# Side-chain swaps in a minibinder for a Bacteroidota enzyme

The target is polynucleotide adenylyltransferase/metal dependent phosphohydrolase from Bacteroidota.

Target sequence: MRLHLRPIALVKEVSDSAIRRLLFEAGEDADALMMLCRADITSKNNEKVARYLKNFDKVEQKMADLEARDHIRQFQPPVSGDEIIKLFNIPPGPIIGEIKEAIKEAILEGTIRNAREEAYELMLKLAADRGLYVNEESKN

Starting binder: MKIIFDKEVKKIFKILLRRYLKKKGKKRREKLIKIFPTFKKMFYRYDDDDDDDDDDDDEREAEDDD

Folding the sequences together gives this model.
Amino acid sequence: MRLHLRPIALVKEVSDSAIRRLLFEAGEDADALMMLCRADITSKNNEKVARYLKNFDKVEQKMADLEARDHIRQFQPPVSGDEIIKLFNIPPGPIIGEIKEAIKEAILEGTIRNAREEAYELMLKLAADRGLYVNEESKN
Amino acid sequence: MKIIFDKEVKKIFKILLRRYLKKKGKKRREKLIKIFPTFKKMFYRYDDDDDDDDDDDDEREAEDDD
Repeated sequence: MRLHLRPIALVKEVSDSAIRRLLFEAGEDADALMMLCRADITSKNNEKVARYLKNFDKVEQKMADLEARDHIRQFQPPVSGDEIIKLFNIPPGPIIGEIKEAIKEAILEGTIRNAREEAYELMLKLAADRGLYVNEESKN
Repeated sequence: MKIIFDKEVKKIFKILLRRYLKKKGKKRREKLIKIFPTFKKMFYRYDDDDDDDDDDDDEREAEDDD
């Protein structure tokens, strides 16, 4: 048995980031997709079905835990494009989308939580990296 | 809908899947079709490093994604 060539236990675990991305992409359809996956598993005719169902149950539990924490299925961005425009006094344009996308990616990676304070601090950092600083007039 | 029994009921699920997807707009349907393979692999991947569920489906080789 050559176990050192296959770190199976580590590779087999589904990462939280992968699950968050799946929940984000599936959205309201996640339950239907899970039902189809369970049906596909149970329709197979081999010894591995019981193991696959155990895997399914583990992933389903992780999905429920992450959804309860960050509400990924109905993702509502913690900062809006309008807020970025007003805070930094800039016109609508691609930089707004870039900042919003980077915040979304950080949430899906798990670098920050889907929480207002963490997203706001990241927004400030991303803007500063681009030479943008909060305008005192826009804070009013 | 719950399925208690085996392989013949899989045909019923395919019909239900088509009906479910038909109710979605074209954009959403295409997105769901795109993510479903990744969705499914996540549940099999946990323990299938040795290519074990490919033995059930020769269409994967013919389907070689072209």

All structures and outcomes here are computed predictions, and none has been measured.

## 1. What do L17M and R28I do to the binder?

Prediction: The effect is negative. Helix 1 gains a flexible methionine and helix 2 loses a charge, but neither the start nor this variant docks reliably, so contacts cannot explain why. The start remains the working design.

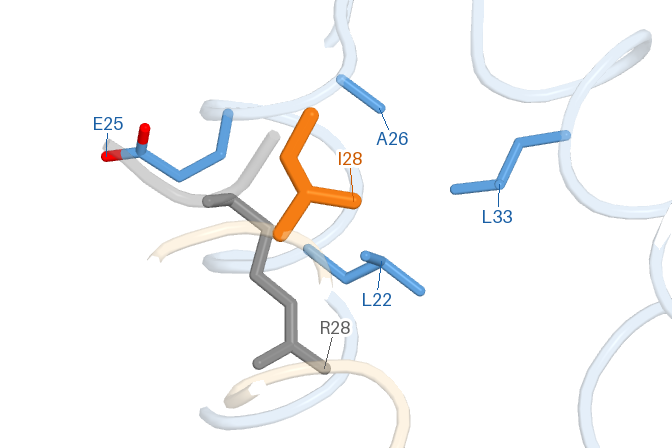
R28I near target L22, E25 and L33, with the old binder overlaid on the new pose (old side chain gray, new orange, target blue). In every panel, a dashed line is a polar contact in that particular model; the text goes by what most predictions agree on, which may be fewer bonds.

## 2. What about F13W, R28Y and F36Y?

Prediction: These aromatic swaps have a negative effect. The binder's placement is still uncertain, leaving no contacts to interpret.

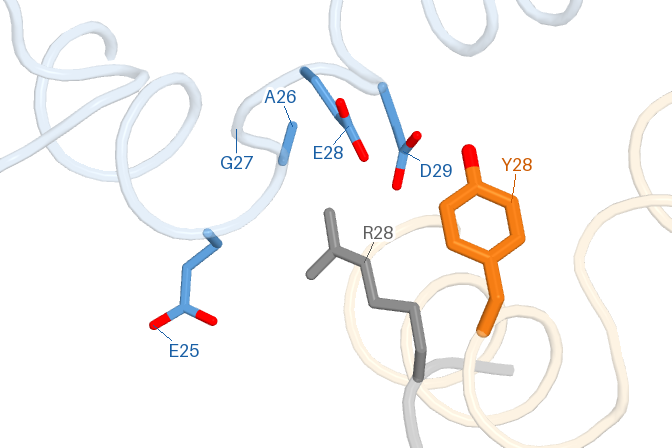
R28Y beside target E25, E28 and D29.

## 3. How do L17F, D48A and D56L fare?

Prediction: The effect is positive, and this variant becomes the working design. A defined pose emerges, with F17 on helix 1 against target L33 and L36. The larger ring plausibly covers those leucines well. Binder A48 and L56 make no lasting contact, though shedding two negative charges could also matter.

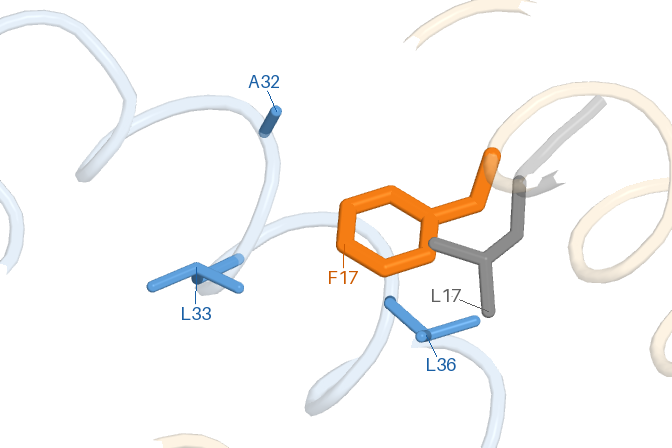
L17F with target A32, L33 and L36.

## 4. What happens with K10E, M42W and D49E?

Prediction: Their effect is negative, and the pose becomes uncertain. Binder K10 formed a salt bridge with target D40, which glutamate would repel. M42 on helix 2 nestled against target V14, L22 and V59, where tryptophan may be too bulky.

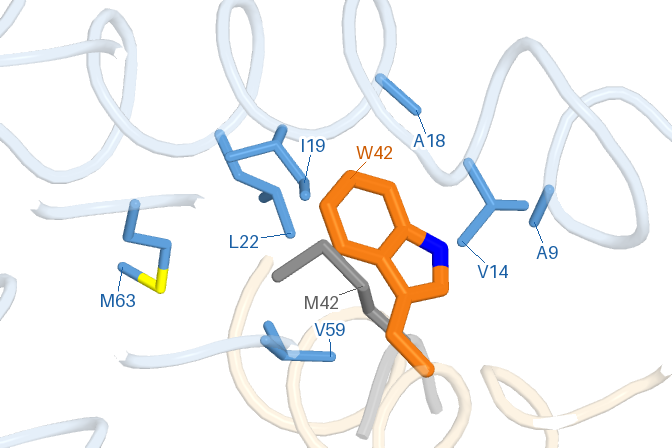
M42W among target V14, L22 and V59.

## 5. What comes of Y20F, F43Y and D47L?

Prediction: A negative effect, with no dependable pose. Y20F removes the hydroxyl that likely supplied a hydrogen bond to target D29. F43Y adds one where the ring lay against target M34, F56 and V59, perhaps burying a polar group without a partner.

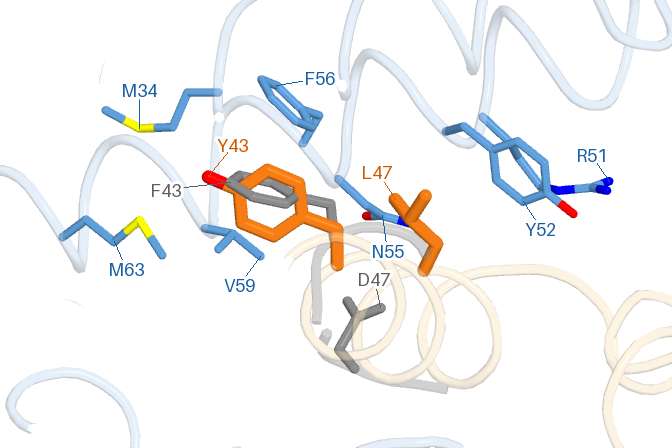
F43Y and D47L near target M34, Y52 and F56.

## 6. How does F39I pair with E59F?

Prediction: The pair has a negative effect, and docking becomes unreliable. Binder F39 touched target L22, L33, M34, C37 and M63, a hydrophobic patch that isoleucine may underfill in this version of the interface. Binder E59 had no consistent partner.

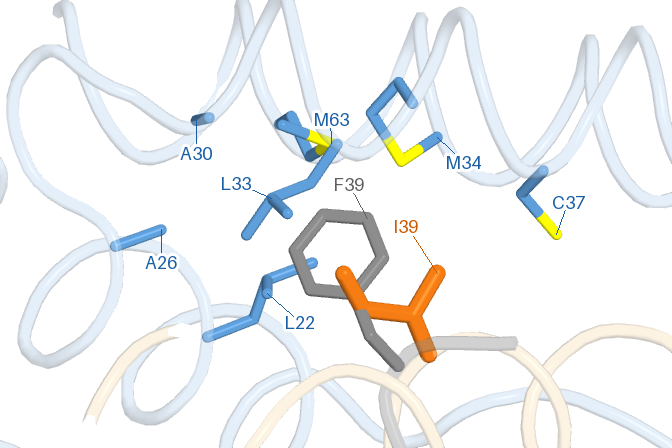
F39I facing target L22, L33 and C37.

## 7. What if the loop takes D47L, D50Q and D51W?

Prediction: The effect is negative, and the binder no longer settles into a clear position. Its D47 only grazed the target, and the other two aspartates made no regular contact, so the contacts offer little explanation.

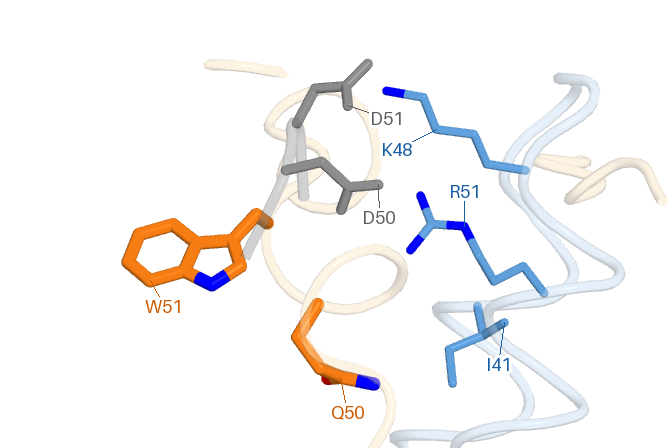
D51W and D50Q, overlaid on the earlier pose, near target I41, K48 and R51.

## 8. Where do K24N, F43W and Y46T lead?

Prediction: To a strongly negative effect and an unresolved pose. Asparagine cannot replace binder K24's salt bridges to target E28 and D29. Tryptophan may crowd the site around target F56, while threonine offers less surface than binder Y46 laid against target V14 and V59.

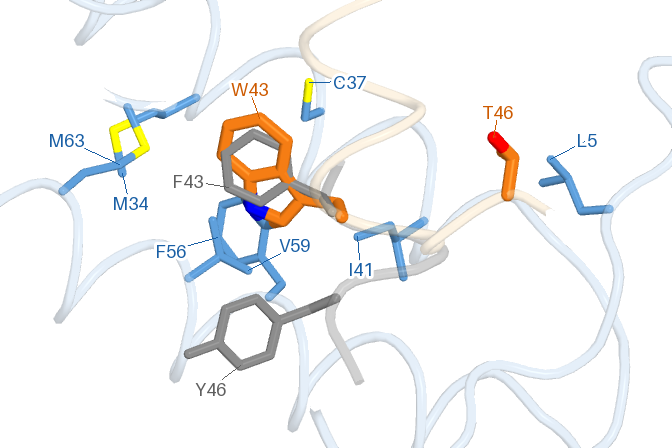
F43W and Y46T with target M34, F56 and V59.

## 9. What do F43I, Y46D and E59F change?

Prediction: The effect is positive, so all three enter the working design. The pose shifts. Binder I43 keeps target F56 and V59, trades M34, C37 and M63 for I41, Y52 and N55, and makes a backbone hydrogen bond to N55. Binder D46 gives up the tyrosine's contacts, while F59 on helix 3 reaches target L36.

A compact side chain at 43 may let helix 2 reseat. E59F also appeared in variant 6, so it guarantees no gain.

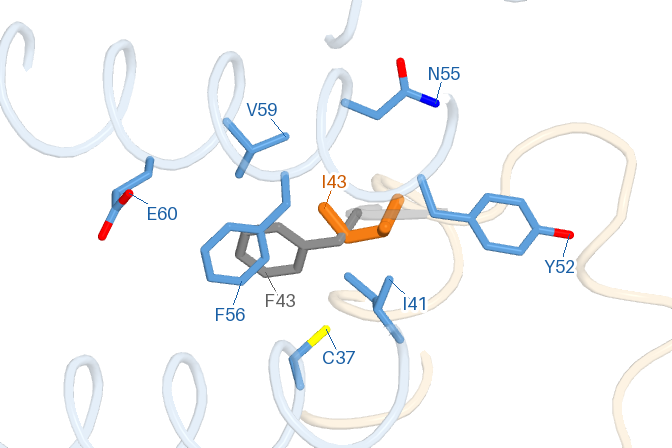
F43I among target I41, Y52, N55 and F56.

## 10. How about F13V, M42I and Y44H?

Prediction: Together they have a strongly negative effect. The pose moves, and binder I42 loses methionine's contacts with target V14, A18 and I19, perhaps for lack of reach. Binder H44 retains target Y52 but loses I41, K44 and the hydrogen bond to D40. Binder V13 still meets the target.

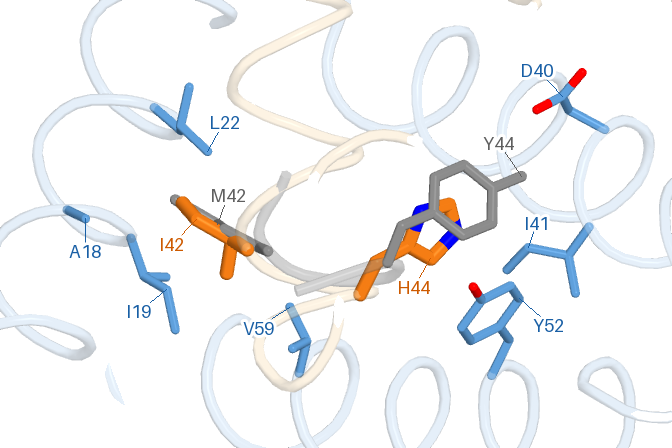
M42I and Y44H near target L22, D40 and Y52.

## 11. What follows from K10R, Y20R and K40A?

Prediction: The effect is strongly negative, leaving no trustworthy pose. Binder K10 and K40 both formed salt bridges with target D40. Removing one charge and reshaping the other may undo that arrangement, although Y20R also replaces a partner of target D29.

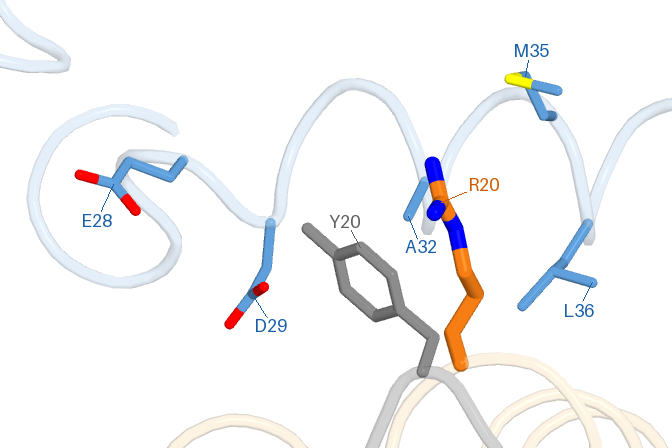
Y20R near target E28, D29 and A32.

## 12. How do K2S, F13V and Y20R combine?

Prediction: Their effect is positive, and the working design adopts them. Binder R20 keeps tyrosine's packing against target D29 and A32, and now makes a salt bridge to D29 and a hydrogen bond to the E28 backbone. A cation seems suited to this acidic patch. Binder V13 adds target L36 to M35 and A39, while binder S2 has no regular partner.

F13V and Y20R both appeared in losing variants, which suggests their companions caused those losses.

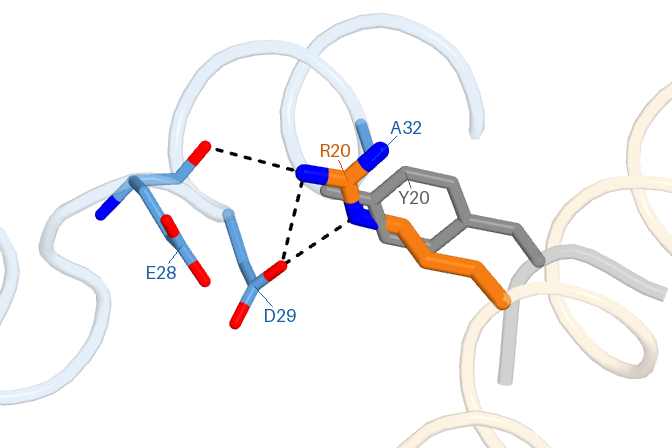
Y20R beside target E28, D29 and A32.

## 13. What happens with F39N, I43Y and D47Q?

Prediction: A strongly negative effect follows, and the placement turns uncertain. The first two swaps bring polar groups to largely hydrophobic sites. Binder D47 had by now formed salt bridges with target K48 and R51, which neutral glutamine cannot reproduce.

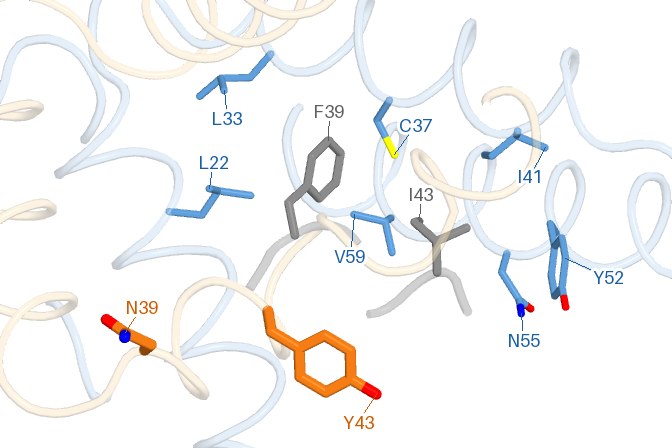
I43Y and F39N, overlaid on the earlier pose, near target L33, I41 and Y52.

## 14. What do K7E, Y44F and D47Y do?

Prediction: The effect is strongly negative. Lacking a hydroxyl, binder F44 loses the hydrogen bond to target D40. Binder Y47 rests against target Y52 but forfeits the salt bridges to K48 and R51. Position 7 only brushes target S43 either way, so the lost polar links are likelier causes.

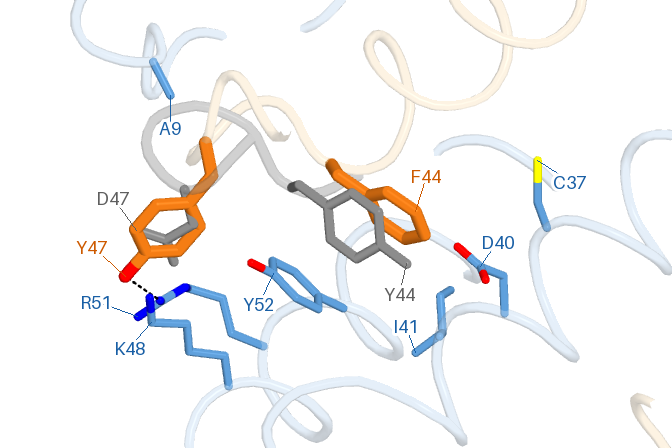
Y44F and D47Y with target D40, K48, R51 and Y52.

## 15. What about K10F, V13M and M42R?

Prediction: This variant has a strongly negative effect and no reliable pose. K10F removes a salt bridge to target D40, and M42R puts a charge where methionine touched target A18 and V59. V13M lengthens a side chain beside target L36, with unclear consequences.

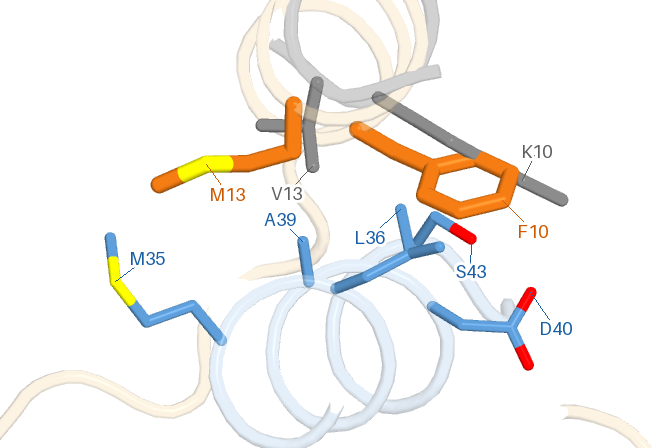
K10F and V13M near target L36, A39 and D40.

## 16. How do R20E, R45L and D47S play out?

Prediction: Their combined effect is strongly negative. Binder E20 loses arginine's contacts, plausibly repelled by target E28 and D29. Binder S47 preserves the hydrogen bond to target Y52 but neither salt bridge. Position 45 only skims the target before and after.

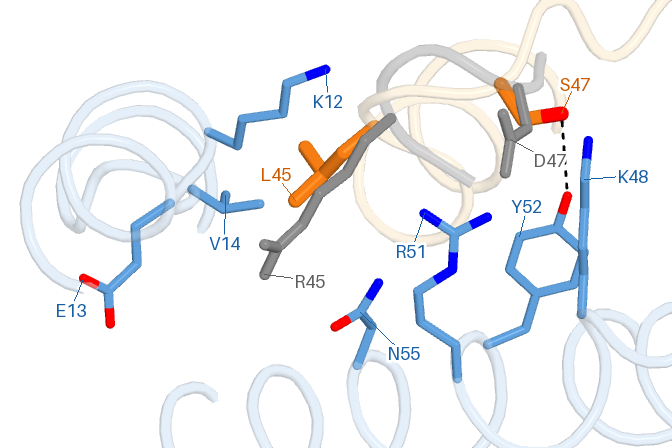
D47S and R45L near target K12, K48, R51 and Y52.

## 17. What results from D6S, K40A and Y44R?

Prediction: The effect is strongly negative. Target D40 loses both its salt bridge from binder K40 and its hydrogen bond from binder Y44, which may be why the pose shifts. Binder position 6 also lets go of target T42.

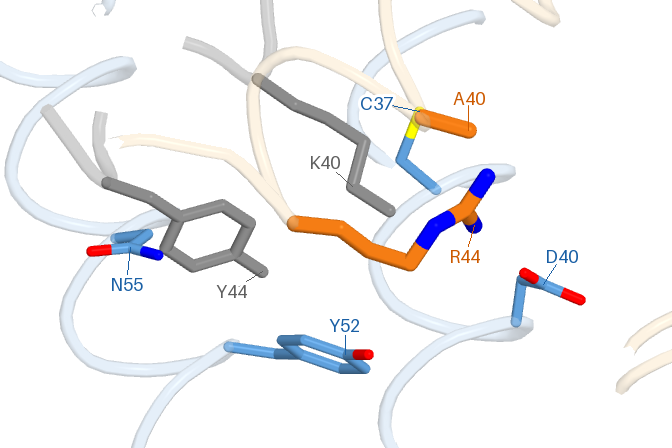
Y44R and K40A near target C37, D40 and Y52, with the old binder overlaid on the new pose.

## 18. How does I35L pair with F39I?

Prediction: The pair has a positive effect and joins the working design. Binder L35 extends from target E25 to A26 and L33. Binder I39 keeps target L22, L33, M34 and C37, losing F56.

F39I lost in variant 6, with a different companion and before the pose shifted. Leucine one helical turn away may complement the smaller side chain, but neither swap is tested alone.

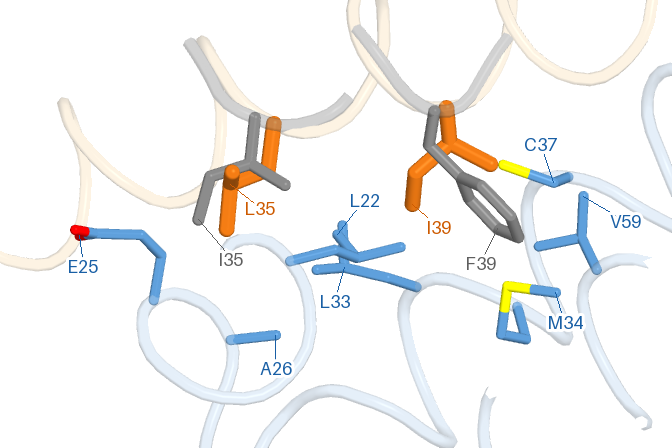
F39I and I35L with target L22, A26, L33 and C37.

## 19. What comes of R28A, K31R and R45F?

Prediction: The effect is about neutral, so the working design stays. Binder A28 loses a salt bridge to target D29 and hydrogen bonds to the E25 and A26 backbone. Binder R31 preserves the bridge to target E25, and binder F45 exchanges a hydrogen bond for packing against target K12 and V14. Gains and losses may cancel.

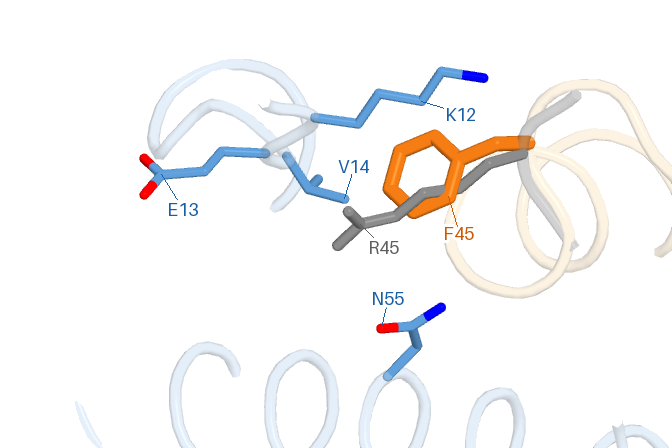
R45F beside target K12 and V14.

## What this target wants from a binder

The best design comes from variant 18 and is predicted to be far better than the start, with a confidently modelled interface. It carries K2S, F13V, L17F, Y20R, I35L, F39I, F43I, Y46D, D48A, D56L and E59F.

Final binder: MSIIFDKEVKKIVKILFRRRLKKKGKKRREKLIKLFPTIKKMIYRDDADDDDDDDLDDFREAEDDD

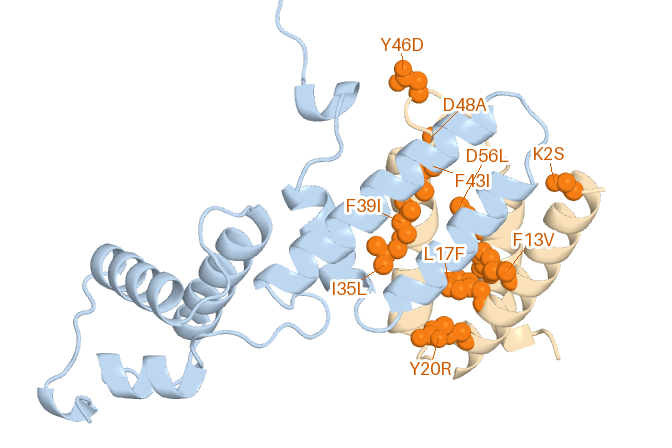
The final complex, with the target pale blue, the binder pale orange and side chains that differ from the start as orange spheres.

Because swaps always came in groups, each position's preference is an inference. The predictions favor a hydrophobic center: binder V13 and F17 around target L36, binder L35 and I39 around target L33, a flexible M42 against target V14 and L22, and a compact I43 against target I41 and F56.

Around that center, they favor matched polar partners. Binder R20 and K24 meet target E28 and D29. Binder K10, K40 and Y44 converge on target D40, and binder D47 pairs with target K48 and R51.

They disfavor acids at binder positions 10 and 20, asparagine at 39, a bulky, branched or charged replacement for M42, and tyrosine or tryptophan at 43. They also argue against removing the charges at 40 and 47 or the hydroxyl at 44.